# A nanobody against a Virgibacillus response regulator

The surface covered by this nanobody ran along a strand near the C-terminus of its target, a response regulator from an unclassified Virgibacillus, and onto the helices on either side. It combined nonpolar patches and exposed backbone with charged side chains. All complexes described here were modeled, and every binding outcome is a prediction drawn from those models.

Target sequence: MQKKILVVDDQAGIRLLLTDLFTSKGYHVTTATTGKEALDIINTNPFHLIIVDYRLPIFNGTEILDQLHQNEREIPAFLMSGFEESIREEAAQYSQVKAVLTKPFDVEEMVELVKSVIG

Starting nanobody: QVQLVESGGGLVQPGGSLRLSCAASGFTDRLNEMAWFRQAPGKEREGVSWLSLLTGRTTYVDSVKDRFTISRHNANNTVYLQMNMLKPEDTAIYYCAAGLLVSTTRRASDFDYWGQGTQVTVSS

Predicted complex (target, then binder):
Amino acid sequence: MQKKILVVDDQAGIRLLLTDLFTSKGYHVTTATTGKEALDIINTNPFHLIIVDYRLPIFNGTEILDQLHQNEREIPAFLMSGFEESIREEAAQYSQVKAVLTKPFDVEEMVELVKSVIG
Amino acid sequence: QVQLVESGGGLVQPGGSLRLSCAASGFTDRLNEMAWFRQAPGKEREGVSWLSLLTGRTTYVDSVKDRFTISRHNANNTVYLQMNMLKPEDTAIYYCAAGLLVSTTRRASDFDYWGQGTQVTVSS
């Protein structure tokens, strides 16, 4: 069964990069540009991994994680951050968060991390 | 609620070898990364080697590449640092660290739990 990844980032370049990358590795990739769009998609579709930017317009990435926790749908997650952002302490409070991915990405490491979590 | 205990430090001549061990106990299910740091007198704590428990990826600071090897025991949460071709500049207290998250910046602030350290002294 093909594993499904949701990518949430308001930057089109990031969504395109990650879609191309993980589709080439055999994953099904869905993208969202806002936290609200992401939650709507999650409510109607199953996912094995969520890769979400910490800074989204209006609605930060941890608010998505809060909603998943409230609904008892804790899907493994990676948070994306800018190089100088210090989100580690907040991210560590979410048990579904397995990694913080600092931009710019090491794509080889990212593929390894995804494979280790969802196969 | 994670405790880390280092062992294996000591006095060794230049060119010698030591193997450090770090045993993790407590609620270790959520640990995703372990690392070795060291601190020489009067210097800041610096990273030495990192091991992702998720991917098995190992990373080393340039000054120890090809001399040090980080590894883990498959059956338990024990991480090793094999240190070969030791130099006087490797003299330091070596600390084991563990983190709840894999972080690509690998700074000391990325680690949630720390051991008390083990002294490694390299002198003739």
């Amino acid at each position: 069964m093909q594993k499904k990844i949701l990518v949430v980032d308001d930057q089109a370049g990031i969504r395109l990069l990650l879609t191309d990358l993980f589709t080439s590795k055999g994953y099904h990739v869905t993208t969202a540009t806002t936290g609200k769009e992401a939650l709507d998609i999650i409510n109607t579709n199953p996912f094995h991994l969520i890769i979400v930017d910490y800074r989204l317009p209006i609605f930060n990435g941890t608010e998505i994680l809060d909603q998943l926790h409230q609904n008892e749908r804790e899907i493994p997650a990676f948070l994306m951050s800018g190089f100088e952002e210090s989100i580690r302490e907040e991210a560590a409070q979410y048990s579904q968060v397995k990694a913080v991915l600092t931009k710019p990405f090491d794509v080889e490491e990212m593929v390894e991390l995804v494979k280790s979590v969802i196969g | 609620q994670v405790q880390l205990v280092e062992s294996g430090g000591g006095l060794v001549q230049p060119g010698g070898s030591l193997r450090l061990s770090c045993a993790a106990s407590g609620f270790t299910d959520r640990l995703n990364e372990m690392a070795w740091f060291r601190q020489a007198p009067g210097k800041e704590r610096e990273g030495v080697s990192w091991l992702s428990l998720l991917t098995g990826r190992t990373t080393y600071v340039d000054s120890v590449k090809d001399r040090f090897t980080i590894s883990r025991h498959n059956a338990n949460n024990t991480v090793y640092l094999q240190m070969n071709m030791l130099k006087p500049e490797d003299t330091a207290i070596y600390y084991c660290a563990a983190g709840l998250l894999v972080s690509t910046t690998r700074r000391a602030s990325d680690f949630d739990y720390w051991g008390q350290g083990t002294q490694v002294t390299v002198s003739s």

Residues are numbered sequentially along each chain, without an antibody numbering scheme. Each variant was made from the baseline, the best design up to that point, and compared with it. Mutations are always in the binder, and target residues are marked as such.

## CDR3 and the central strand

L100Q, in CDR3, decreased predicted affinity. The leucine had only grazed target R88 and A92, and the glutamine variant could not be placed reliably on the target. So light a contact does not explain the loss.

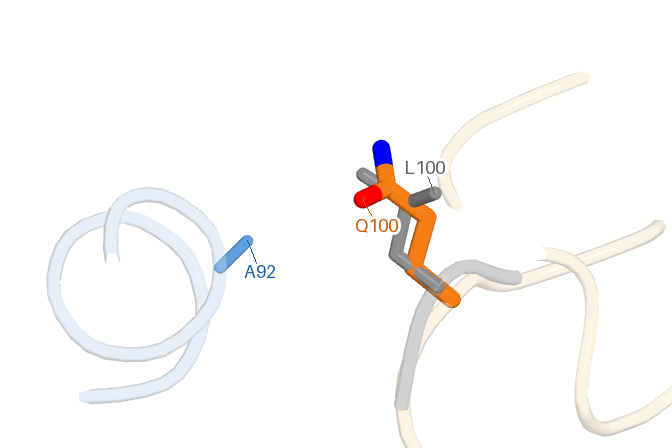
L100Q near target A92, with the old side chain in gray, the new one in orange and target residues in blue. Throughout, dashed lines are the polar contacts of just the one model drawn; a bond that most other predictions lack is treated as absent in the text.

S52N in CDR2, together with G99A in CDR3, left predicted affinity about the same. Binder S52 had made no consistent contact, and G99 had just brushed target R88. The variant's pose was uncertain, so little could be learned about either mutation, and neither was kept.

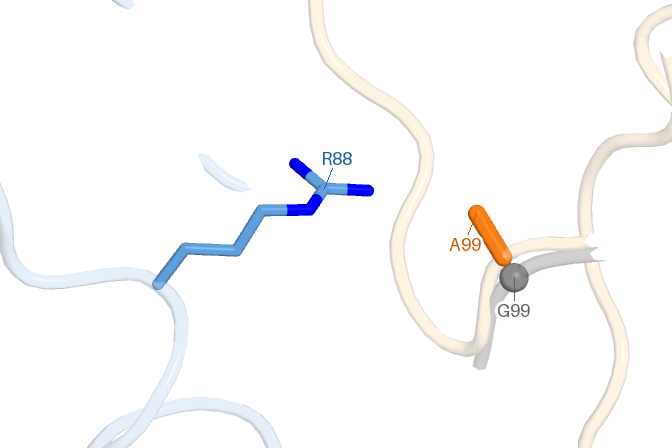
G99A beside target R88.

With L101G, predicted affinity decreased. This CDR3 leucine had rested against target R88, A91, A92, V97 and K98, and no dependable pose emerged without it. Glycine probably left that largely nonpolar patch uncovered, and may also have loosened the loop.

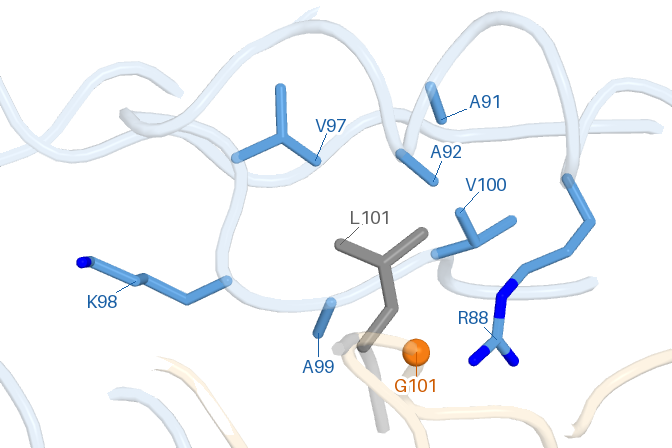
L101G laid onto the earlier design's pose, with target R88, A91, A92, V97, K98, A99 and V100.

S103N increased predicted affinity and became the baseline. Serine had skimmed target V100, and asparagine was only lightly in touch with target V100 and R88. The larger changes were next door: binder T104 gained a backbone hydrogen bond with target V100 and contact with target L101. Binder L101 shifted away from target R88, V97 and K98 and onto V100. The benefit may have come from reseating the loop along the strand.

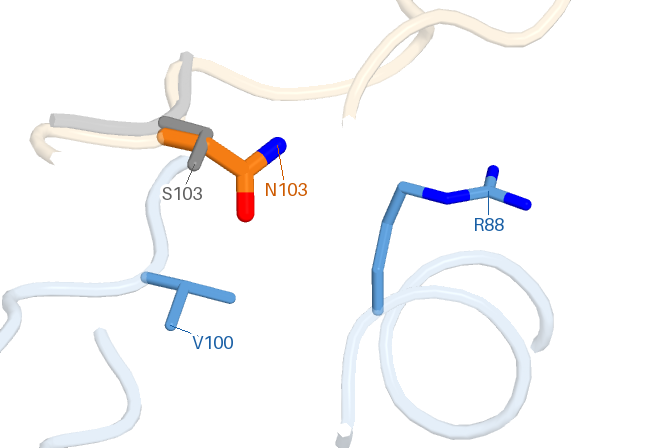
S103N near target R88 and V100.

Predicted affinity increased again with L101V, which was carried forward. Leucine had by then been lying against target A91, A92 and V100, whereas valine met target A91, V97, A99 and V100. Binder N103 also settled against target V100. Given the glycine result, the site seemed to want a nonpolar side chain, with a compact one fitting closer to the strand.

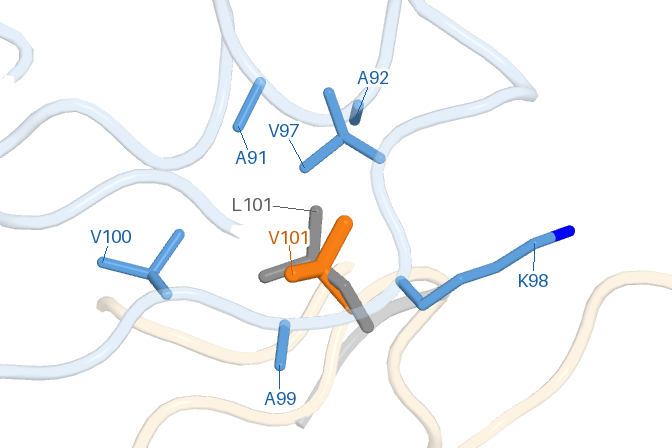
L101V among target A91, A92, V97, K98, A99 and V100.

N103G brought a decrease in predicted affinity. Asparagine's packing against target V100 gave way to glancing contacts, and binder T104 lost its backbone hydrogen bond to that residue. Target R88 exchanged partners, leaving binder S109 and D112 for E33 and the backbone of V101. The new bonds apparently did not make up for a weaker hold on the strand.

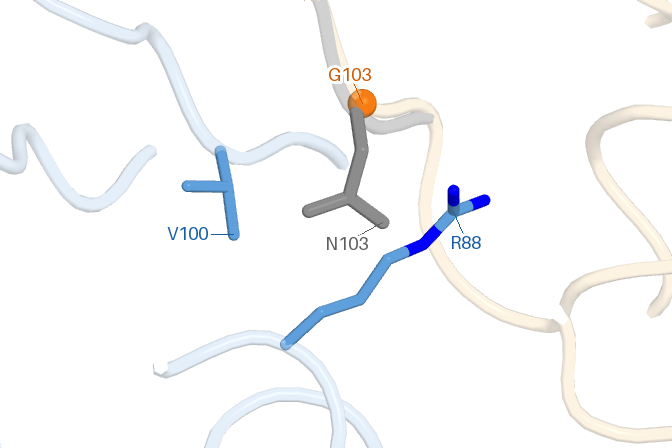
N103G with target R88 and V100.

## CDR3 and the edges of the site

R106S decreased predicted affinity sharply. The arginine had formed a salt bridge with target E109, and the serine variant had no reliable pose. Short and uncharged, serine could not replace that pairing, which probably helped anchor CDR3 to the acidic helix.

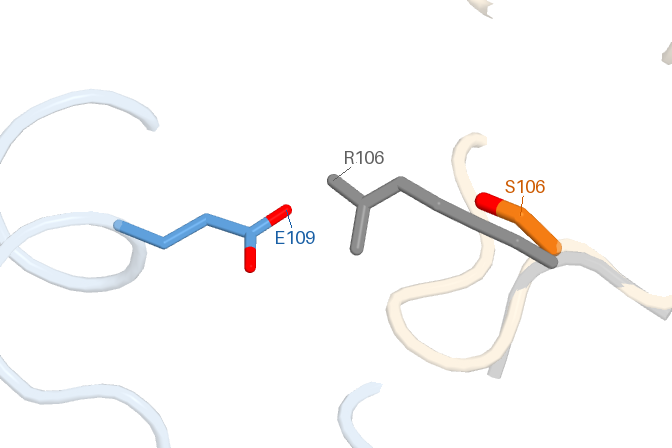
R106S opposite target E109.

At the next position, R107G also decreased predicted affinity. Arginine had donated hydrogen bonds to the backbone of target F83 and E85, while glycine made no lasting contact. Binder V101 gained target A92, but N103 slipped off target V100. The long side chain had likely tethered CDR3 to this target loop.

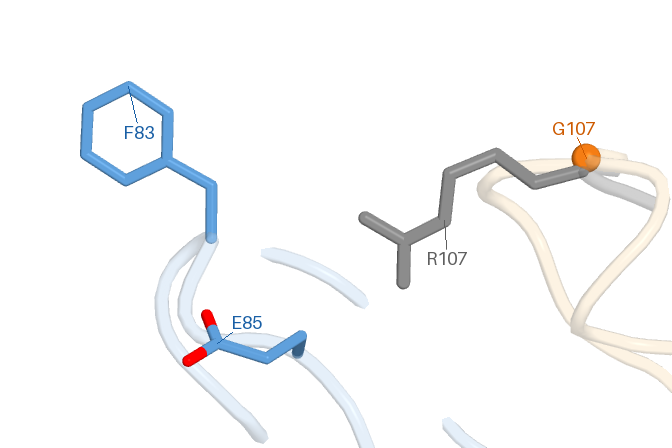
R107G beside target F83 and E85.

A large decrease in predicted affinity followed T104A. Threonine had paired its backbone with target V100, leaned on target L101 and hydrogen-bonded to the backbone of target T102. Alanine came only loosely near target V100 and T102. Binder N103, T105 and R107 lost contacts as well, although V101 and D110 gained some. Threonine offers a hydroxyl and a branched shape that favors extended backbone, and both may have helped hold the loop against the strand.

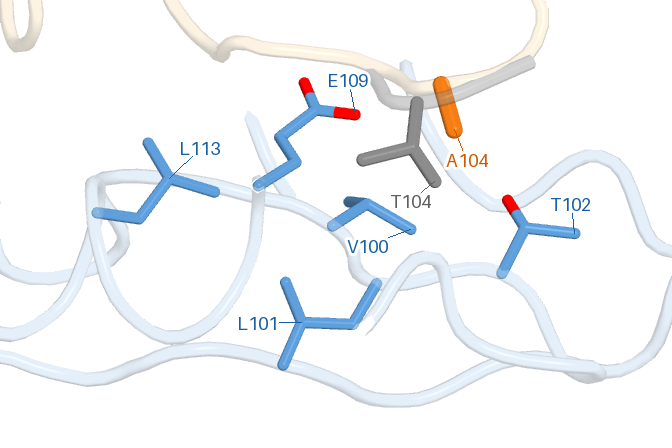
T104A with target V100, L101, T102, E109 and L113.

## CDR2 and the C-terminal helix

T55S, in CDR2, increased predicted affinity and joined the baseline. Threonine had touched target E112 and L113, and serine kept only E112. Meanwhile, binder T104 gained contact with target E109. Removing a methyl group may have let the binder settle better against the helix, though the contacts gave only a hint of this.

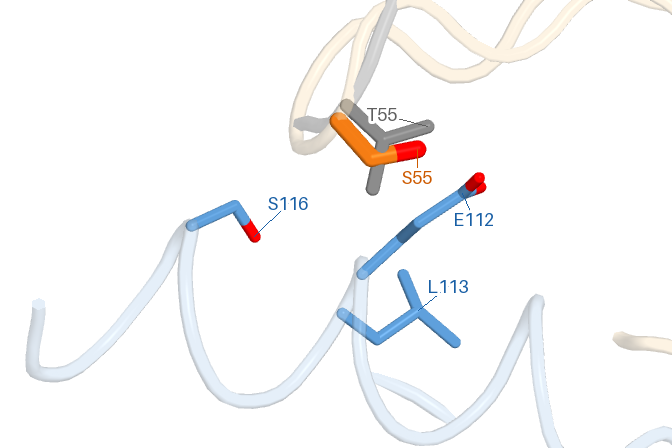
T55S beside target E112, L113 and S116.

## CDR3 around target R88 and the strand

With F111W in CDR3, predicted affinity decreased steeply. Both aromatic side chains made only marginal contact with target R88. Binder V101 gained target A92 and V102 gained target L113, while N103 lost its packing against target V100. These shifts do not account for so large an effect, but the bigger ring may have disturbed the loop's own fold.

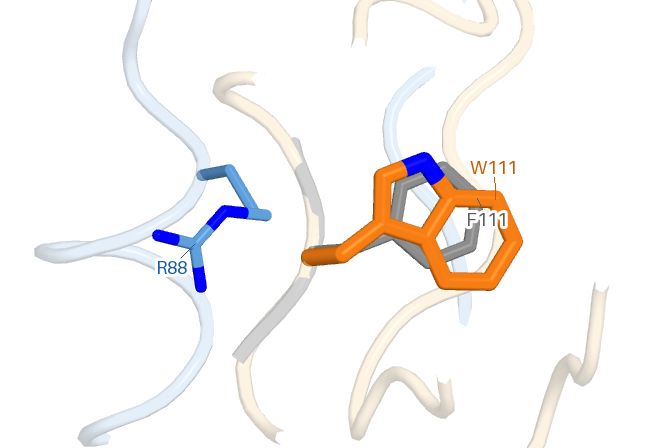
F111W near target R88.

N103L decreased predicted affinity. Leucine retained asparagine's contact with target V100 and added target R88, and binder V101 gained target A92. However, binder T104 lost target L101, and R107 lost its hydrogen bond to target F83. Extra contact at one position seemed to come at the expense of the rest of the loop.

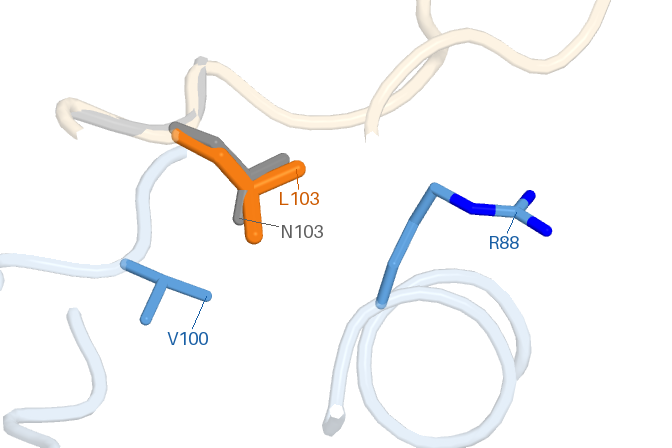
N103L against target R88 and V100.

T105S gave an increase in predicted affinity and was retained. Serine lay against target T102 just as threonine had, and binder V102 gained contact with target L113. The smaller side chain perhaps allowed the loop to sit more snugly.

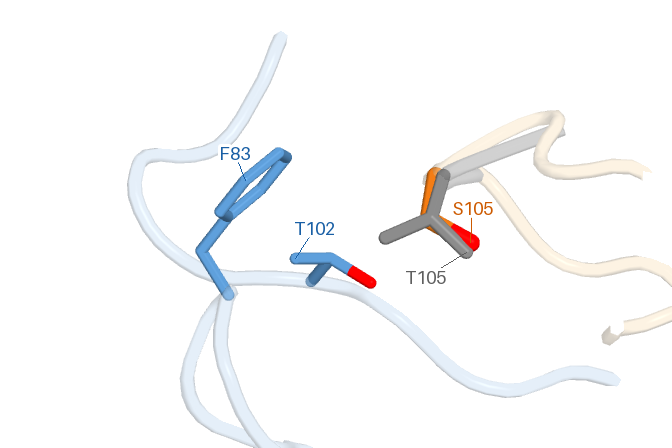
T105S near target F83 and T102.

V101A and N103Y, made together, increased predicted affinity and formed the new baseline. Valine had contacted target A91, V97, A99 and V100, while alanine sat against target V97, K98 and A99. Asparagine was only grazing target V100 by this stage, but tyrosine pressed against both target V100 and R88. Binder L100 also gained target A92. A flat ring can lie along an arginine, and alanine may have made room for it. Because leucine had reached the same target residues without benefit, those contacts alone were an insufficient explanation, and neither mutation could be credited separately.

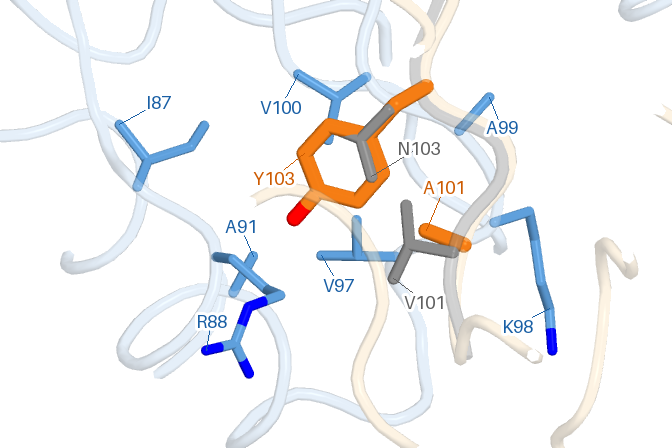
V101A and N103Y among target I87, R88, A91, V97, K98, A99 and V100.

## Charged partners of the acidic helix

N32V in CDR1, combined with R57I in CDR2, decreased predicted affinity. Position 32 stayed peripheral, with faint contact to target V97 and K98 before and only K98 after. Binder R57 had formed salt bridges with target D106 and E112 and lain against target E109, whereas isoleucine merely touched E112. Binder L54 also lost target L113, and S55 lost target E112. Removing a positive charge from this acidic patch was the likelier cause, although it was not tested alone.

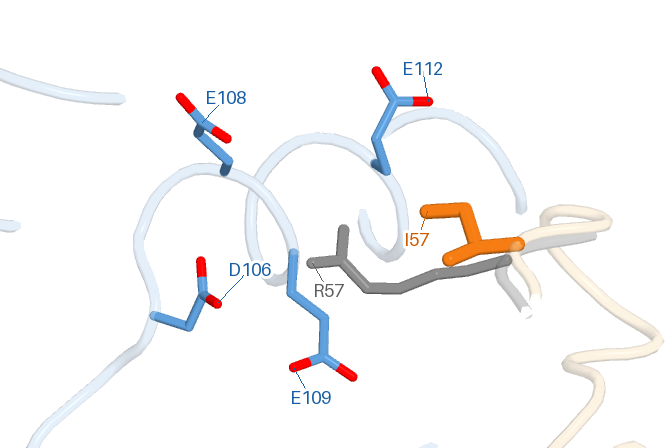
R57I facing target D106, E108, E109 and E112.

R106K made little difference to predicted affinity, and the baseline kept its arginine. Lysine preserved the salt bridge with target E109. Set beside the serine result, this suggested that a long, positively charged side chain mattered more than arginine itself.

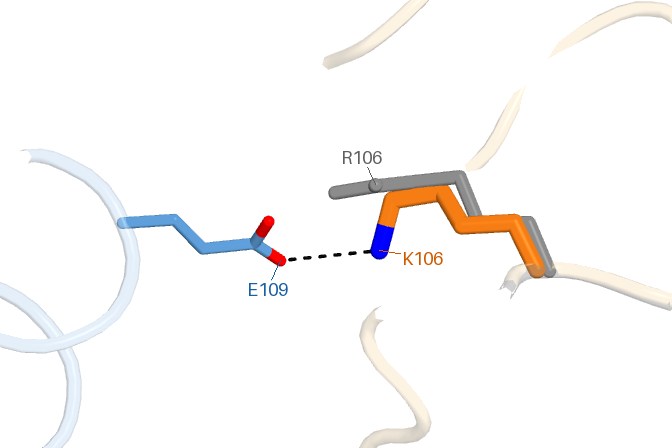
R106K opposite target E109.

## The whole interface

The best design was the one completed by V101A and N103Y. Relative to the start, it carried T55S, L101A, S103Y and T105S. Its predicted affinity was far higher, and its interface was modeled with confidence.

Final nanobody: QVQLVESGGGLVQPGGSLRLSCAASGFTDRLNEMAWFRQAPGKEREGVSWLSLLSGRTTYVDSVKDRFTISRHNANNTVYLQMNMLKPEDTAIYYCAAGLAVYTSRRASDFDYWGQGTQVTVSS

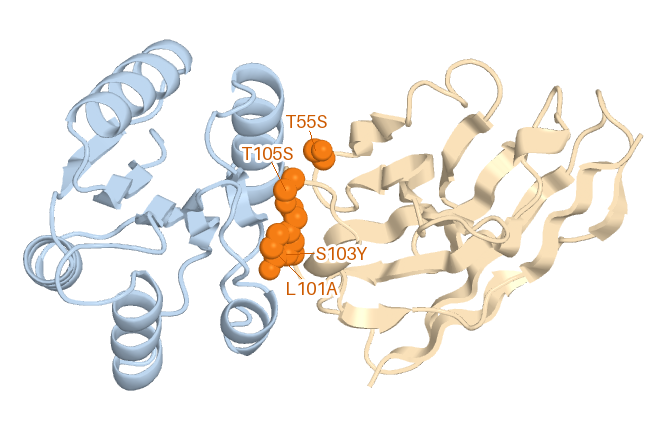
The final complex, with the target in pale blue, the binder in pale orange and side chains that differ from the start as orange spheres.

The predictions favored a CDR3 laid along the target strand, with binder V102 bonding to the backbone of target K98 and V100, and T104 holding target V100 through T102. Position 101 did best with a small nonpolar side chain, ultimately alanine paired with a tyrosine at 103 that covered target R88 and V100. Serine was preferred to threonine at binder positions 55 and 105.

Around that core, the models favored arginine or lysine at 106 for target E109, and arginine at 107 for the backbone of target F83 and E85. Binder R57, facing target D106 and E112, probably mattered too. Binder D112 paired with target R88 and R30 bonded to the backbone of target A92, though neither was varied.

The predictions argued against glycine at 101, 103 or 107, leucine at 103 alongside V101, alanine at 104, and removing the positive charges facing the acidic helix. They also disfavored glutamine at 100 and tryptophan at 111, even though the original residues there had made little contact with the target when tested.